Interviewer: The target is DNA-directed RNA polymerase subunit K from Encephalitozoon: MDSEDVQSASEYSVEEKSMEVLGTSNTDVQIRGSERKTLPRMTKYEKAHVIGVRASQLSAGAPPFVDIGNESNPLNIANMELNEKKIPFIIRRRLPDNSFEDWAIDELMIPGVDFQ

The starting binder is this nanobody, numbered sequentially: EVQLLESGGGLVQPGGSLRLSCAASGFTISEYNMSWVRQAPGKGPEWVSGISGGRGFKYYARSVKGRFTISRDNSKNTLYLQMNSLRAEDTAVYYCARTGDGDWDLIPGGFLEYRGQGTLVTVSS

Co-folded model of the target and the binder:
Amino acid sequence: MDSEDVQSASEYSVEEKSMEVLGTSNTDVQIRGSERKTLPRMTKYEKAHVIGVRASQLSAGAPPFVDIGNESNPLNIANMELNEKKIPFIIRRRLPDNSFEDWAIDELMIPGVDFQ
Amino acid sequence: EVQLLESGGGLVQPGGSLRLSCAASGFTISEYNMSWVRQAPGKGPEWVSGISGGRGFKYYARSVKGRFTISRDNSKNTLYLQMNSLRAEDTAVYYCARTGDGDWDLIPGGFLEYRGQGTLVTVSS
């Protein structure tokens, strides 16, 4: 039996349908999809964090997700990947009530790419 | 010694289904972020899906969302990818991978520390 599926699917569905109880029981409540309340814009701090972590992975030998031509600098490669929204990271935002939102990179407007 | 062994690939017609498995040894999969990544012939890798360590929150690339379901069985230390409504574009070698630890507010995916040899999925009419 897939214990992770039972635990994630049933626990998550029940918790979402009982939001008041989840809010009083705390912190691991995920806000999903259209119920998310933060702006669909990556902050400059989120951008720096994403690029830093991805550049570290590239330096350790991770294959790039974009065509990099002759580029070898991991920071430049990470920026190229971010500009194409090909970095498969999830940004998690904690809200004041200790719930959280998860945002994929391709769901976000990116500073310096989609806006100033 | 960390090992990942993918299985369950094969030949399937468009619209068909397959379930991939990834047996892990040398670590406890529920403690790490795990991913499926695929690589089509002659193309670069593409991240497909991920599952977080701990409670196992699930994430999907837009190209597979609604068709694929990632899961794990902690008692068998095994990661799964249920693939439904398969298309020719899904043809690739599929790898499971353990990603490194991230911060609480950044969950990394993709090829990182360890991956298996892969399992070939061919979708052909």
């Amino acid at each position: 039996m897939d214990s992770e599926d039972v635990q994630s699917a049933s626990e998550y569905s029940v918790e979402e349908k009982s939001m008041e109880v989840l809010g009083t029981s705390n912190t691991d409540v995920q806000i999903r999809g259209s119920e998310r309340k933060t702006l669909p814009r990556m902050t400059k701090y989120e951008k720096a964090h994403v690029i830093g972590v991805r550049a570290s992975q590239l330096s350790a030998g991770a294959p790039p997700f974009v065509d990099i031509g002759n580029e070898s600098n991991p920071l430049n490669i990470a920026n190229m990947e971010l500009n194409e929204k090909k970095i498969p990271f999830i940004i998690r935002r904690r809200l004041p009530d200790n719930s959280f939102e998860d945002w994929a990179i391709d769901e976000l407007m990116i500073p310096g790419v989609d806006f100033q | 010694e960390v090992q990942l062994l993918e299985s369950g690939g094969g030949l399937v017609q468009p619209g068909g289904s397959l379930r991939l498995s990834c047996a892990a040894s040398g670590f406890t999969i529920s403690e790490y972020n795990m991913s499926w990544v695929r690589q089509a012939p002659g193309k670069g890798p593409e991240w497909v899906s991920g599952i977080s360590g701990g409670r196992g929150f699930k994430y999907y690339a837009r190209s597979v969302k609604g068709r694929f379901t990632i899961s794990r069985d902690n008692s068998k230390n095994t990661l799964y990818l249920q693939m439904n409504s398969l298309r020719a574009e899904d043809t690739a070698v599929y790898y499971c991978a353990r990603t490194g630890d991230g911060d609480w507010d950044l969950i990394p995916g993709g090829f990182l520390e360890y991956r298996g040899q892969g399992t070939l999925v061919t979708v052909s009419s």

Designer: All structures and binding effects here are computed, not measured, and may be mistaken.

Interviewer: Say whether Arg55Gln, Leu106Val and Gly109Asp together hurt or help the binder.

Designer: They hurt predicted binding badly, leaving no reliable model of the complex. In the parent sequence, binder Arg55 forms a salt bridge with target Asp28, and binder Leu106 rests on target His49, Val50, Val53, Phe89 and Ile91. Valine may underfill that largely hydrophobic patch, while Asp109 brings charge near target Pro88. The effects can't be separated.

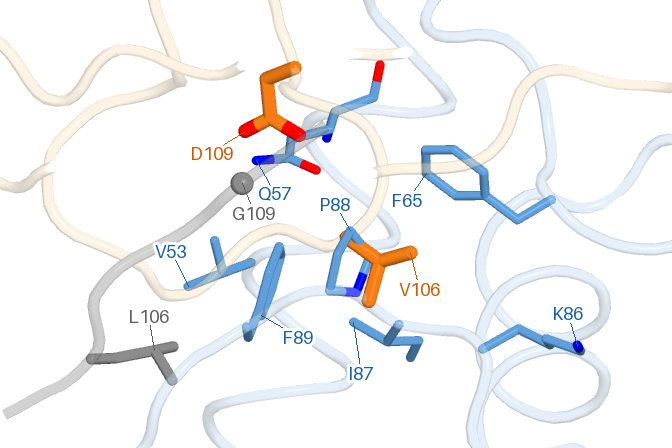
Leu106Val and Gly109Asp are overlaid on the parent pose near target Val53, Pro88 and Phe89, with old side chains gray, new ones orange and target residues blue. Dashes in these pictures mark polar contacts in a single prediction; the discussion ignores those that don't recur across predictions.

Interviewer: Does Phe57His strengthen the binder's hold on the target?

Designer: No, predicted binding gets much weaker. Phe57, in the binder's CDR2 loop, lies against target Tyr12, Gln30 and Phe100. Histidine yields no convincing placement, perhaps because its smaller, more polar ring suits those aromatic neighbours poorly.

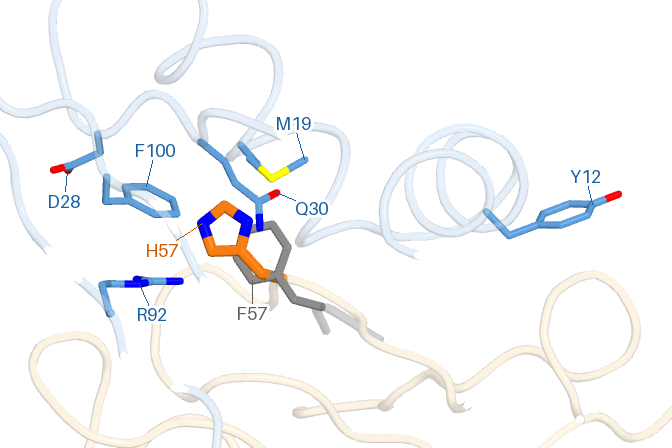
Phe57His is shown with target Tyr12, Gln30 and Phe100.

Interviewer: I'm thinking about Trp104Glu. Is it worth it?

Designer: Probably, yes. A gain in binding is predicted, so it enters the parent sequence. Both side chains at this CDR3 position only graze target Arg92 and Arg94, but the binder shifts and its Gly109 backbone gains a hydrogen bond to target Gln57. A negative charge may suit those arginines even without a salt bridge.

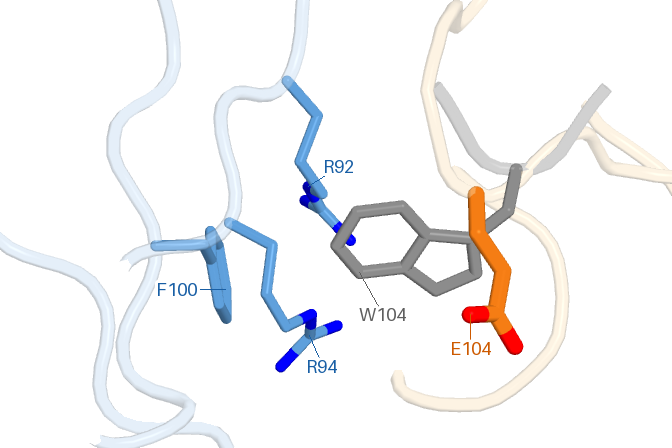
Trp104Glu is shown with target Arg92, Arg94 and Phe100.

Interviewer: Do Phe57Tyr, Leu106Ile and Leu112Phe together hurt or help?

Designer: They help greatly in the prediction, and all are carried forward. Tyr57 keeps a ring against target Gln30 and Phe100 and adds a hydrogen bond to the target's Asp28 backbone. Ile106 covers leucine's patch except for target Ile91. The larger Phe112 extends from target Gln57 onto Ala60 and Ala62.

As the binder shifts, its Asp105 meets target His49, its Pro45 leaves target Pro63, and the previous round's new hydrogen bond disappears. The added hydroxyl and broader packing may explain the gain, but no substitution is isolated.

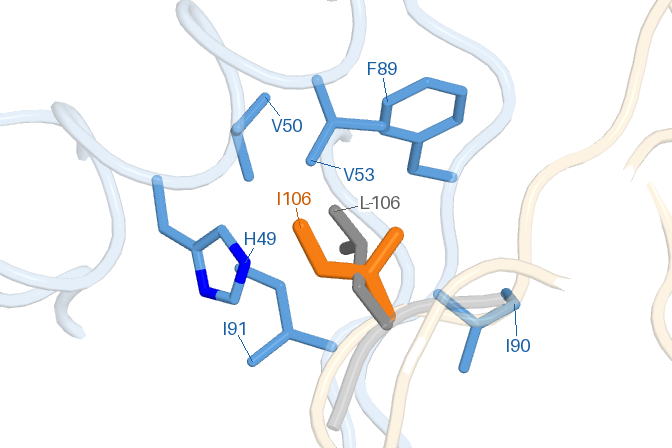
Leu106Ile is shown with target His49, Val50, Val53 and Phe89.

Interviewer: Do Ile51Lys, Tyr57Thr and Gly109Tyr strengthen the hold?

Designer: No, modelled binding gets weaker. Lys51 makes a salt bridge to target Glu4 where isoleucine had no lasting contact, and Tyr109 adds packing against target Pro88 and Ile90. But Thr57 gives up tyrosine's hydrogen bond and packing, and binder Phe112 leaves target Gln57 and Ala60. Those losses may outweigh the additions.

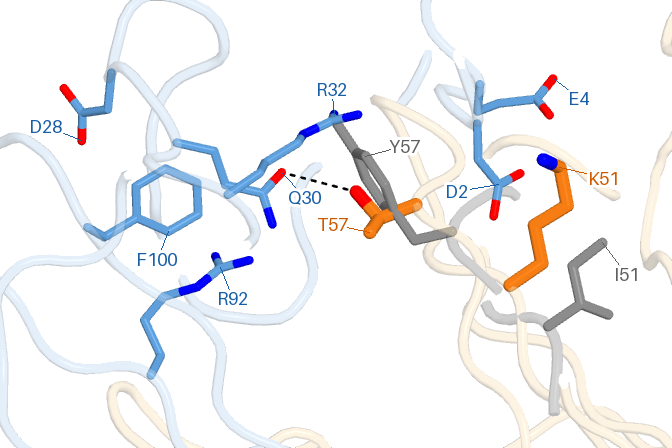
Tyr57Thr and Ile51Lys are shown with target Glu4, Asp28, Gln30 and Phe100.

Interviewer: What about Arg55Gly, Tyr59Asp and Ile106Pro? Are they worth it?

Designer: Probably not; binding is predicted to fall sharply, with no dependable pose. Binder Arg55 now only brushes target Asp28, but binder Tyr59 lies against target Ile90 and hydrogen-bonds to Arg92 and Asp102. Aspartate could repel that acidic neighbour, and proline at 106 could distort CDR3 where it pairs with the target's strand.

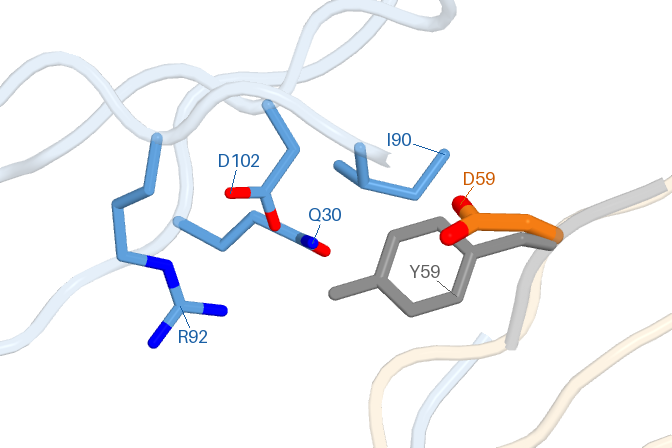
Tyr59Asp is overlaid on the parent pose near target Ile90, Arg92 and Asp102.

Interviewer: Say whether Gly56Arg, Tyr57Lys and Phe112Leu hurt or help.

Designer: They hurt severely in the prediction, and the binder's placement becomes uncertain. Lys57 removes the ring that meets target Gln30 and Phe100, while Leu112 may no longer reach target Ala60 and Ala62. Binder Gly56 has no regular partner, though arginine could strain its loop. Any of these may contribute.

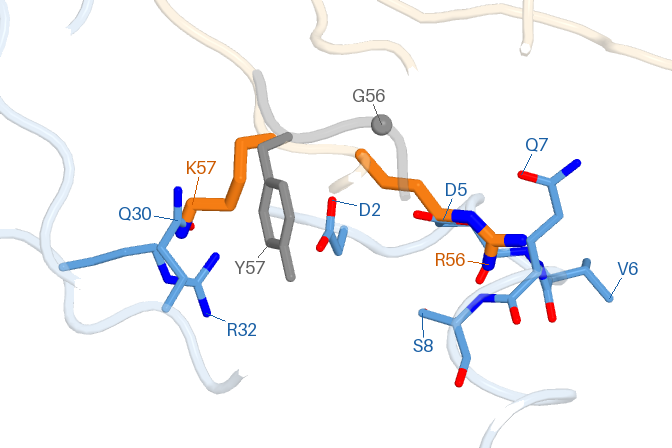
Tyr57Lys and Gly56Arg are overlaid on the parent pose near target Asp5, Gln30 and Arg32.

Interviewer: Does Asp103Tyr strengthen binding?

Designer: No, it is expected to get far weaker. Binder Asp103 hydrogen-bonds to target His49, whereas tyrosine leans on target Val53. The pose moves, separating binder Asp105 from target His49 and binder Phe112 from target Ala62. A short polar partner for the histidine seems more useful than extra bulk.

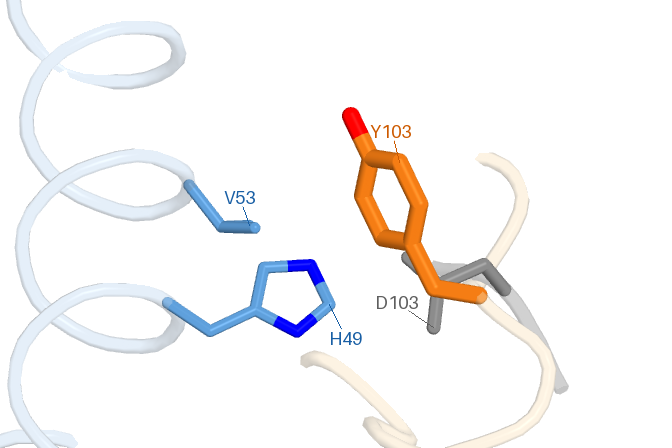
Asp103Tyr is shown with target His49 and Val53.

Interviewer: Is Tyr57His worth making?

Designer: Probably not; a large drop in binding is predicted. Histidine only skims target Arg92 and Phe100, losing tyrosine's packing and its bond to the target's Asp28 backbone. Binder Asp105 also leaves target His49. As in the second round, this position appears to prefer a larger ring.

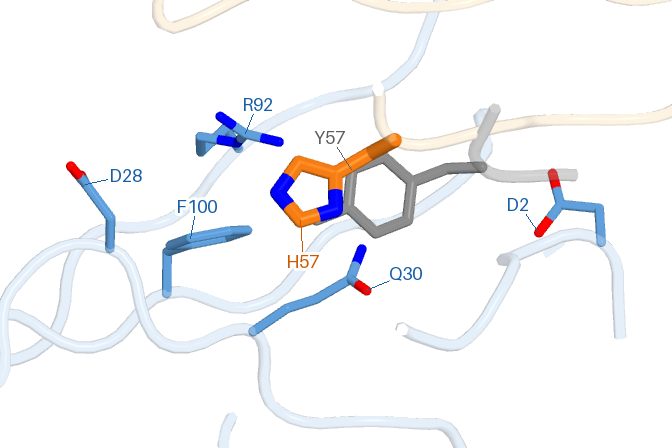
Tyr57His is shown with target Asp28, Gln30, Arg92 and Phe100.

Interviewer: Do Tyr57Asp, Lys58Thr and Phe111Tyr hurt or help?

Designer: They hurt predicted binding. Asp57 trades tyrosine's contacts for a salt bridge with target Arg92, but sits near the similarly charged target Asp102. Binder Arg55 meets target Phe100 yet also approaches Arg92, so repulsion may offset the bridge. Binder position 111 moves from target Pro63 to Gln57, Ala60 and Ala62, while binder Phe112 loses those alanines. Neither residue at binder position 58 holds a contact.

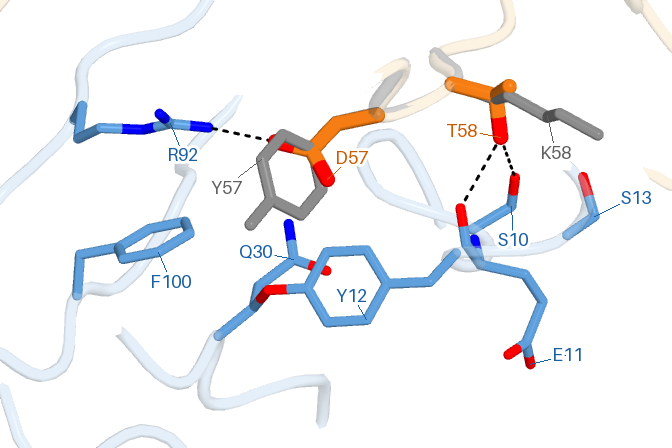
Tyr57Asp and Lys58Thr are shown near target Tyr12, Gln30 and Arg92, with the parent overlaid on the new pose.

Interviewer: Do Ser30Thr, Tyr59Asp and Asp105Phe tighten the hold?

Designer: No, computed binding is much weaker, and no trustworthy complex emerges. Binder Ser30 has no consistent contact to lose. Asp59 again removes the tyrosine that bonds to target Arg92 and Asp102. Binder Asp105 touches target His49 and pairs backbones with target Arg92, which a bulky ring might disturb. Tyr59Asp is suspect, but hasn't appeared alone.

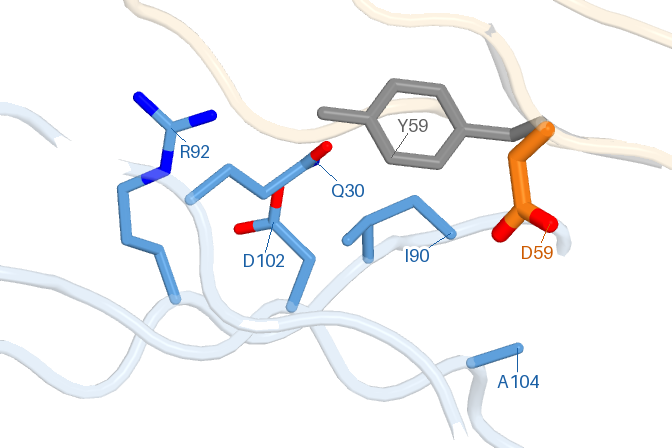
Tyr59Asp is overlaid on the parent pose near target Gln30, Ile90, Arg92 and Asp102.

Interviewer: I'm thinking about Arg55Lys, Asp103Ile and Gly109Ser. Worth it?

Designer: Probably not; predicted binding falls steeply, with no clear docking arrangement. Lys55 retains the charge, and Ser109 could in principle keep the backbone bond to target Pro88. Isoleucine's side chain cannot hydrogen-bond to target His49, which echoes Asp103Tyr without proving the cause.

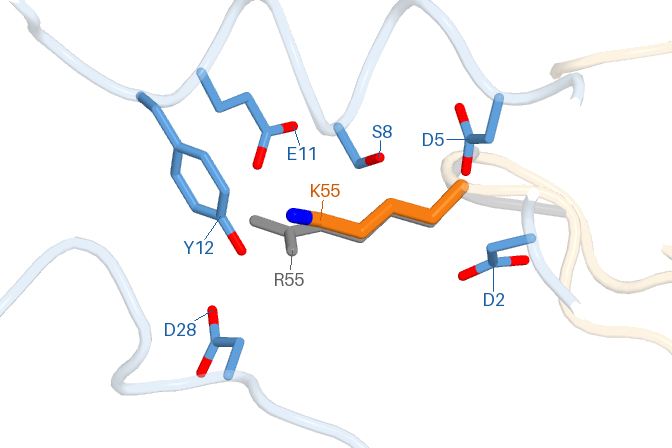
Arg55Lys is overlaid on the parent pose near target Glu11, Tyr12 and Asp28.

Interviewer: Say whether Arg55Leu alone hurts or helps.

Designer: Neither. Predicted binding stays about level, and the parent sequence is kept. Arginine makes only glancing contact with target Asp28, as leucine does with target Lys17 after a shift. The charge seems dispensable in this background.

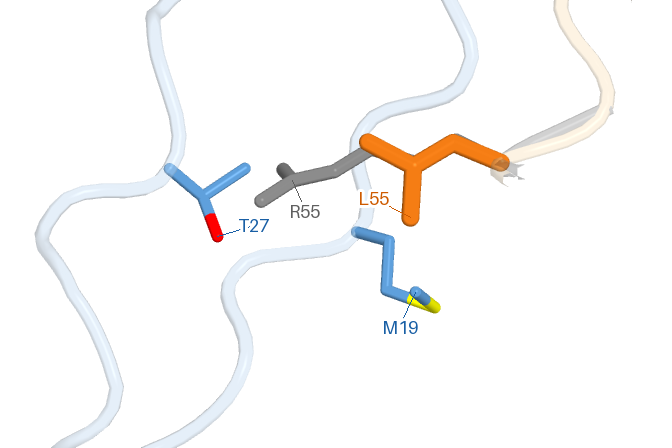
Arg55Leu is shown near target Met19 and Thr27, with the parent overlaid on the new pose.

Interviewer: Do Ile51Leu, Arg55Asn and Lys58Ile strengthen binding?

Designer: No, it is predicted to weaken greatly. None of these binder positions engages the target firmly before or after. The pose moves and binder Phe112 loses target Ala62, but the contacts don't explain so large a drop.

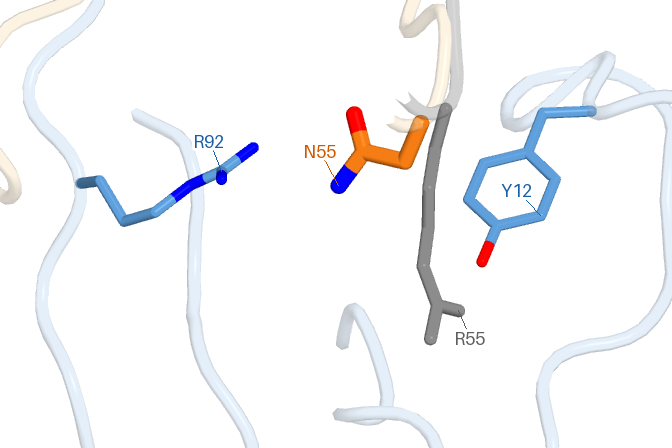
Arg55Asn is shown near target Tyr12 and Arg92, with the parent overlaid on the new pose.

Interviewer: Would Ile51Trp be worthwhile?

Designer: Probably not; a large loss of binding is expected. The binder shifts, though neither residue keeps a target contact. Tryptophan might crowd the nanobody's own fold beneath CDR2, but that is conjecture.

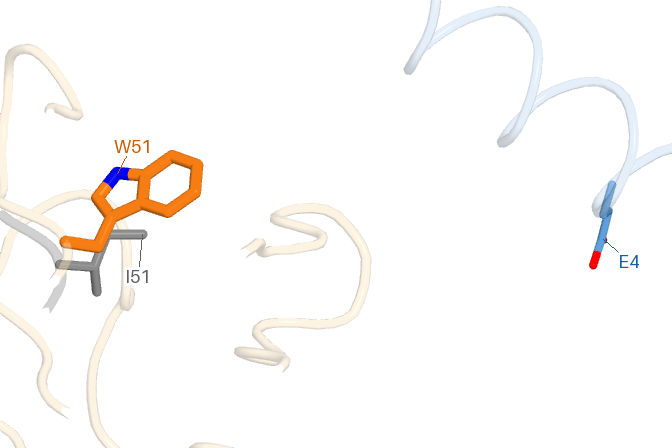
Ile51Trp is shown with target Glu4.

Interviewer: Does Gly109Phe hurt or help?

Designer: It helps predicted binding greatly and joins the parent sequence. The pose adjusts, and Phe109 keeps glycine's backbone hydrogen bond to target Pro88 while laying a ring against target Pro88 and Ile90. It probably buries hydrophobic surface that glycine cannot cover. Tyr109 makes the same contacts in the fifth round, so that loss may come from the accompanying substitutions or from its hydroxyl.

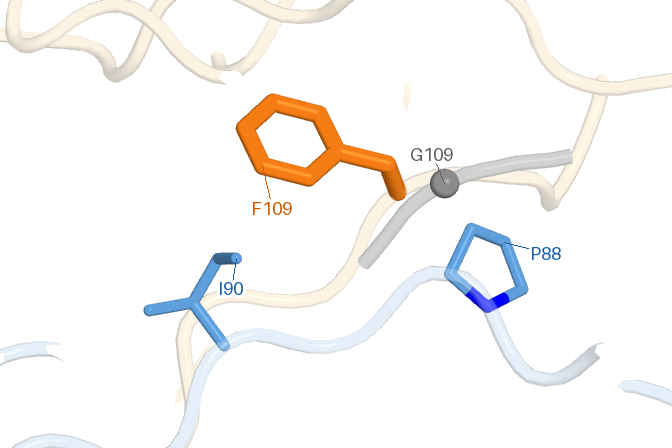
Gly109Phe is shown with target Pro88 and Ile90.

Interviewer: Which design comes out best overall?

Designer: The one carrying Phe57Tyr, Trp104Glu, Leu106Ile, Gly109Phe and Leu112Phe. Its interface is modelled with confidence, and it is predicted to bind far better than the starting nanobody.

Its sequence is: EVQLLESGGGLVQPGGSLRLSCAASGFTISEYNMSWVRQAPGKGPEWVSGISGGRGYKYYARSVKGRFTISRDNSKNTLYLQMNSLRAEDTAVYYCARTGDGDEDIIPFGFFEYRGQGTLVTVSS

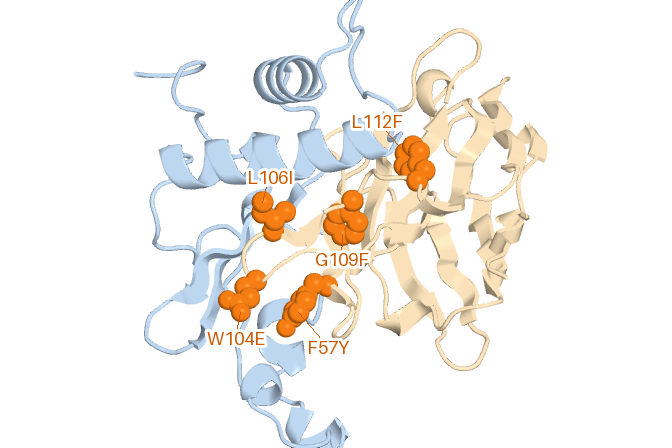
The whole final complex shows the target in pale blue and the binder in pale orange, with side chains that differ from the start as orange spheres.

Interviewer: So what does this target want from a binder?

Designer: The predictions favor a CDR3 whose backbone at 105, 107 and 109 pairs with target Arg92, Ile90 and Pro88, surrounded by hydrophobic side chains. In the best design, binder Ile106 covers target Val50, Val53 and Phe89, and binder Phe109 covers target Pro88 and Ile90. Binder Phe111 ends up on target Gln57 and Ala62, and binder Phe112 on target Pro63 and Phe65, although these rings trade partners between poses.

They also favor aspartate at binder position 103 for target His49, and glutamate over tryptophan at 104. In CDR2, they favor a large aromatic ring at 57 against target Gln30 and Phe100, although Tyr57's bond to target Asp28 is absent from the final model. Binder Tyr59 appears worth keeping for its bonds to target Arg92 and Asp102.

They argue against histidine at binder position 57, tyrosine at 103 and tryptophan at 51. Less certainly, because the evidence comes from combined substitutions, they disfavor small or charged residues at 57, aspartate at 59 and proline at 106.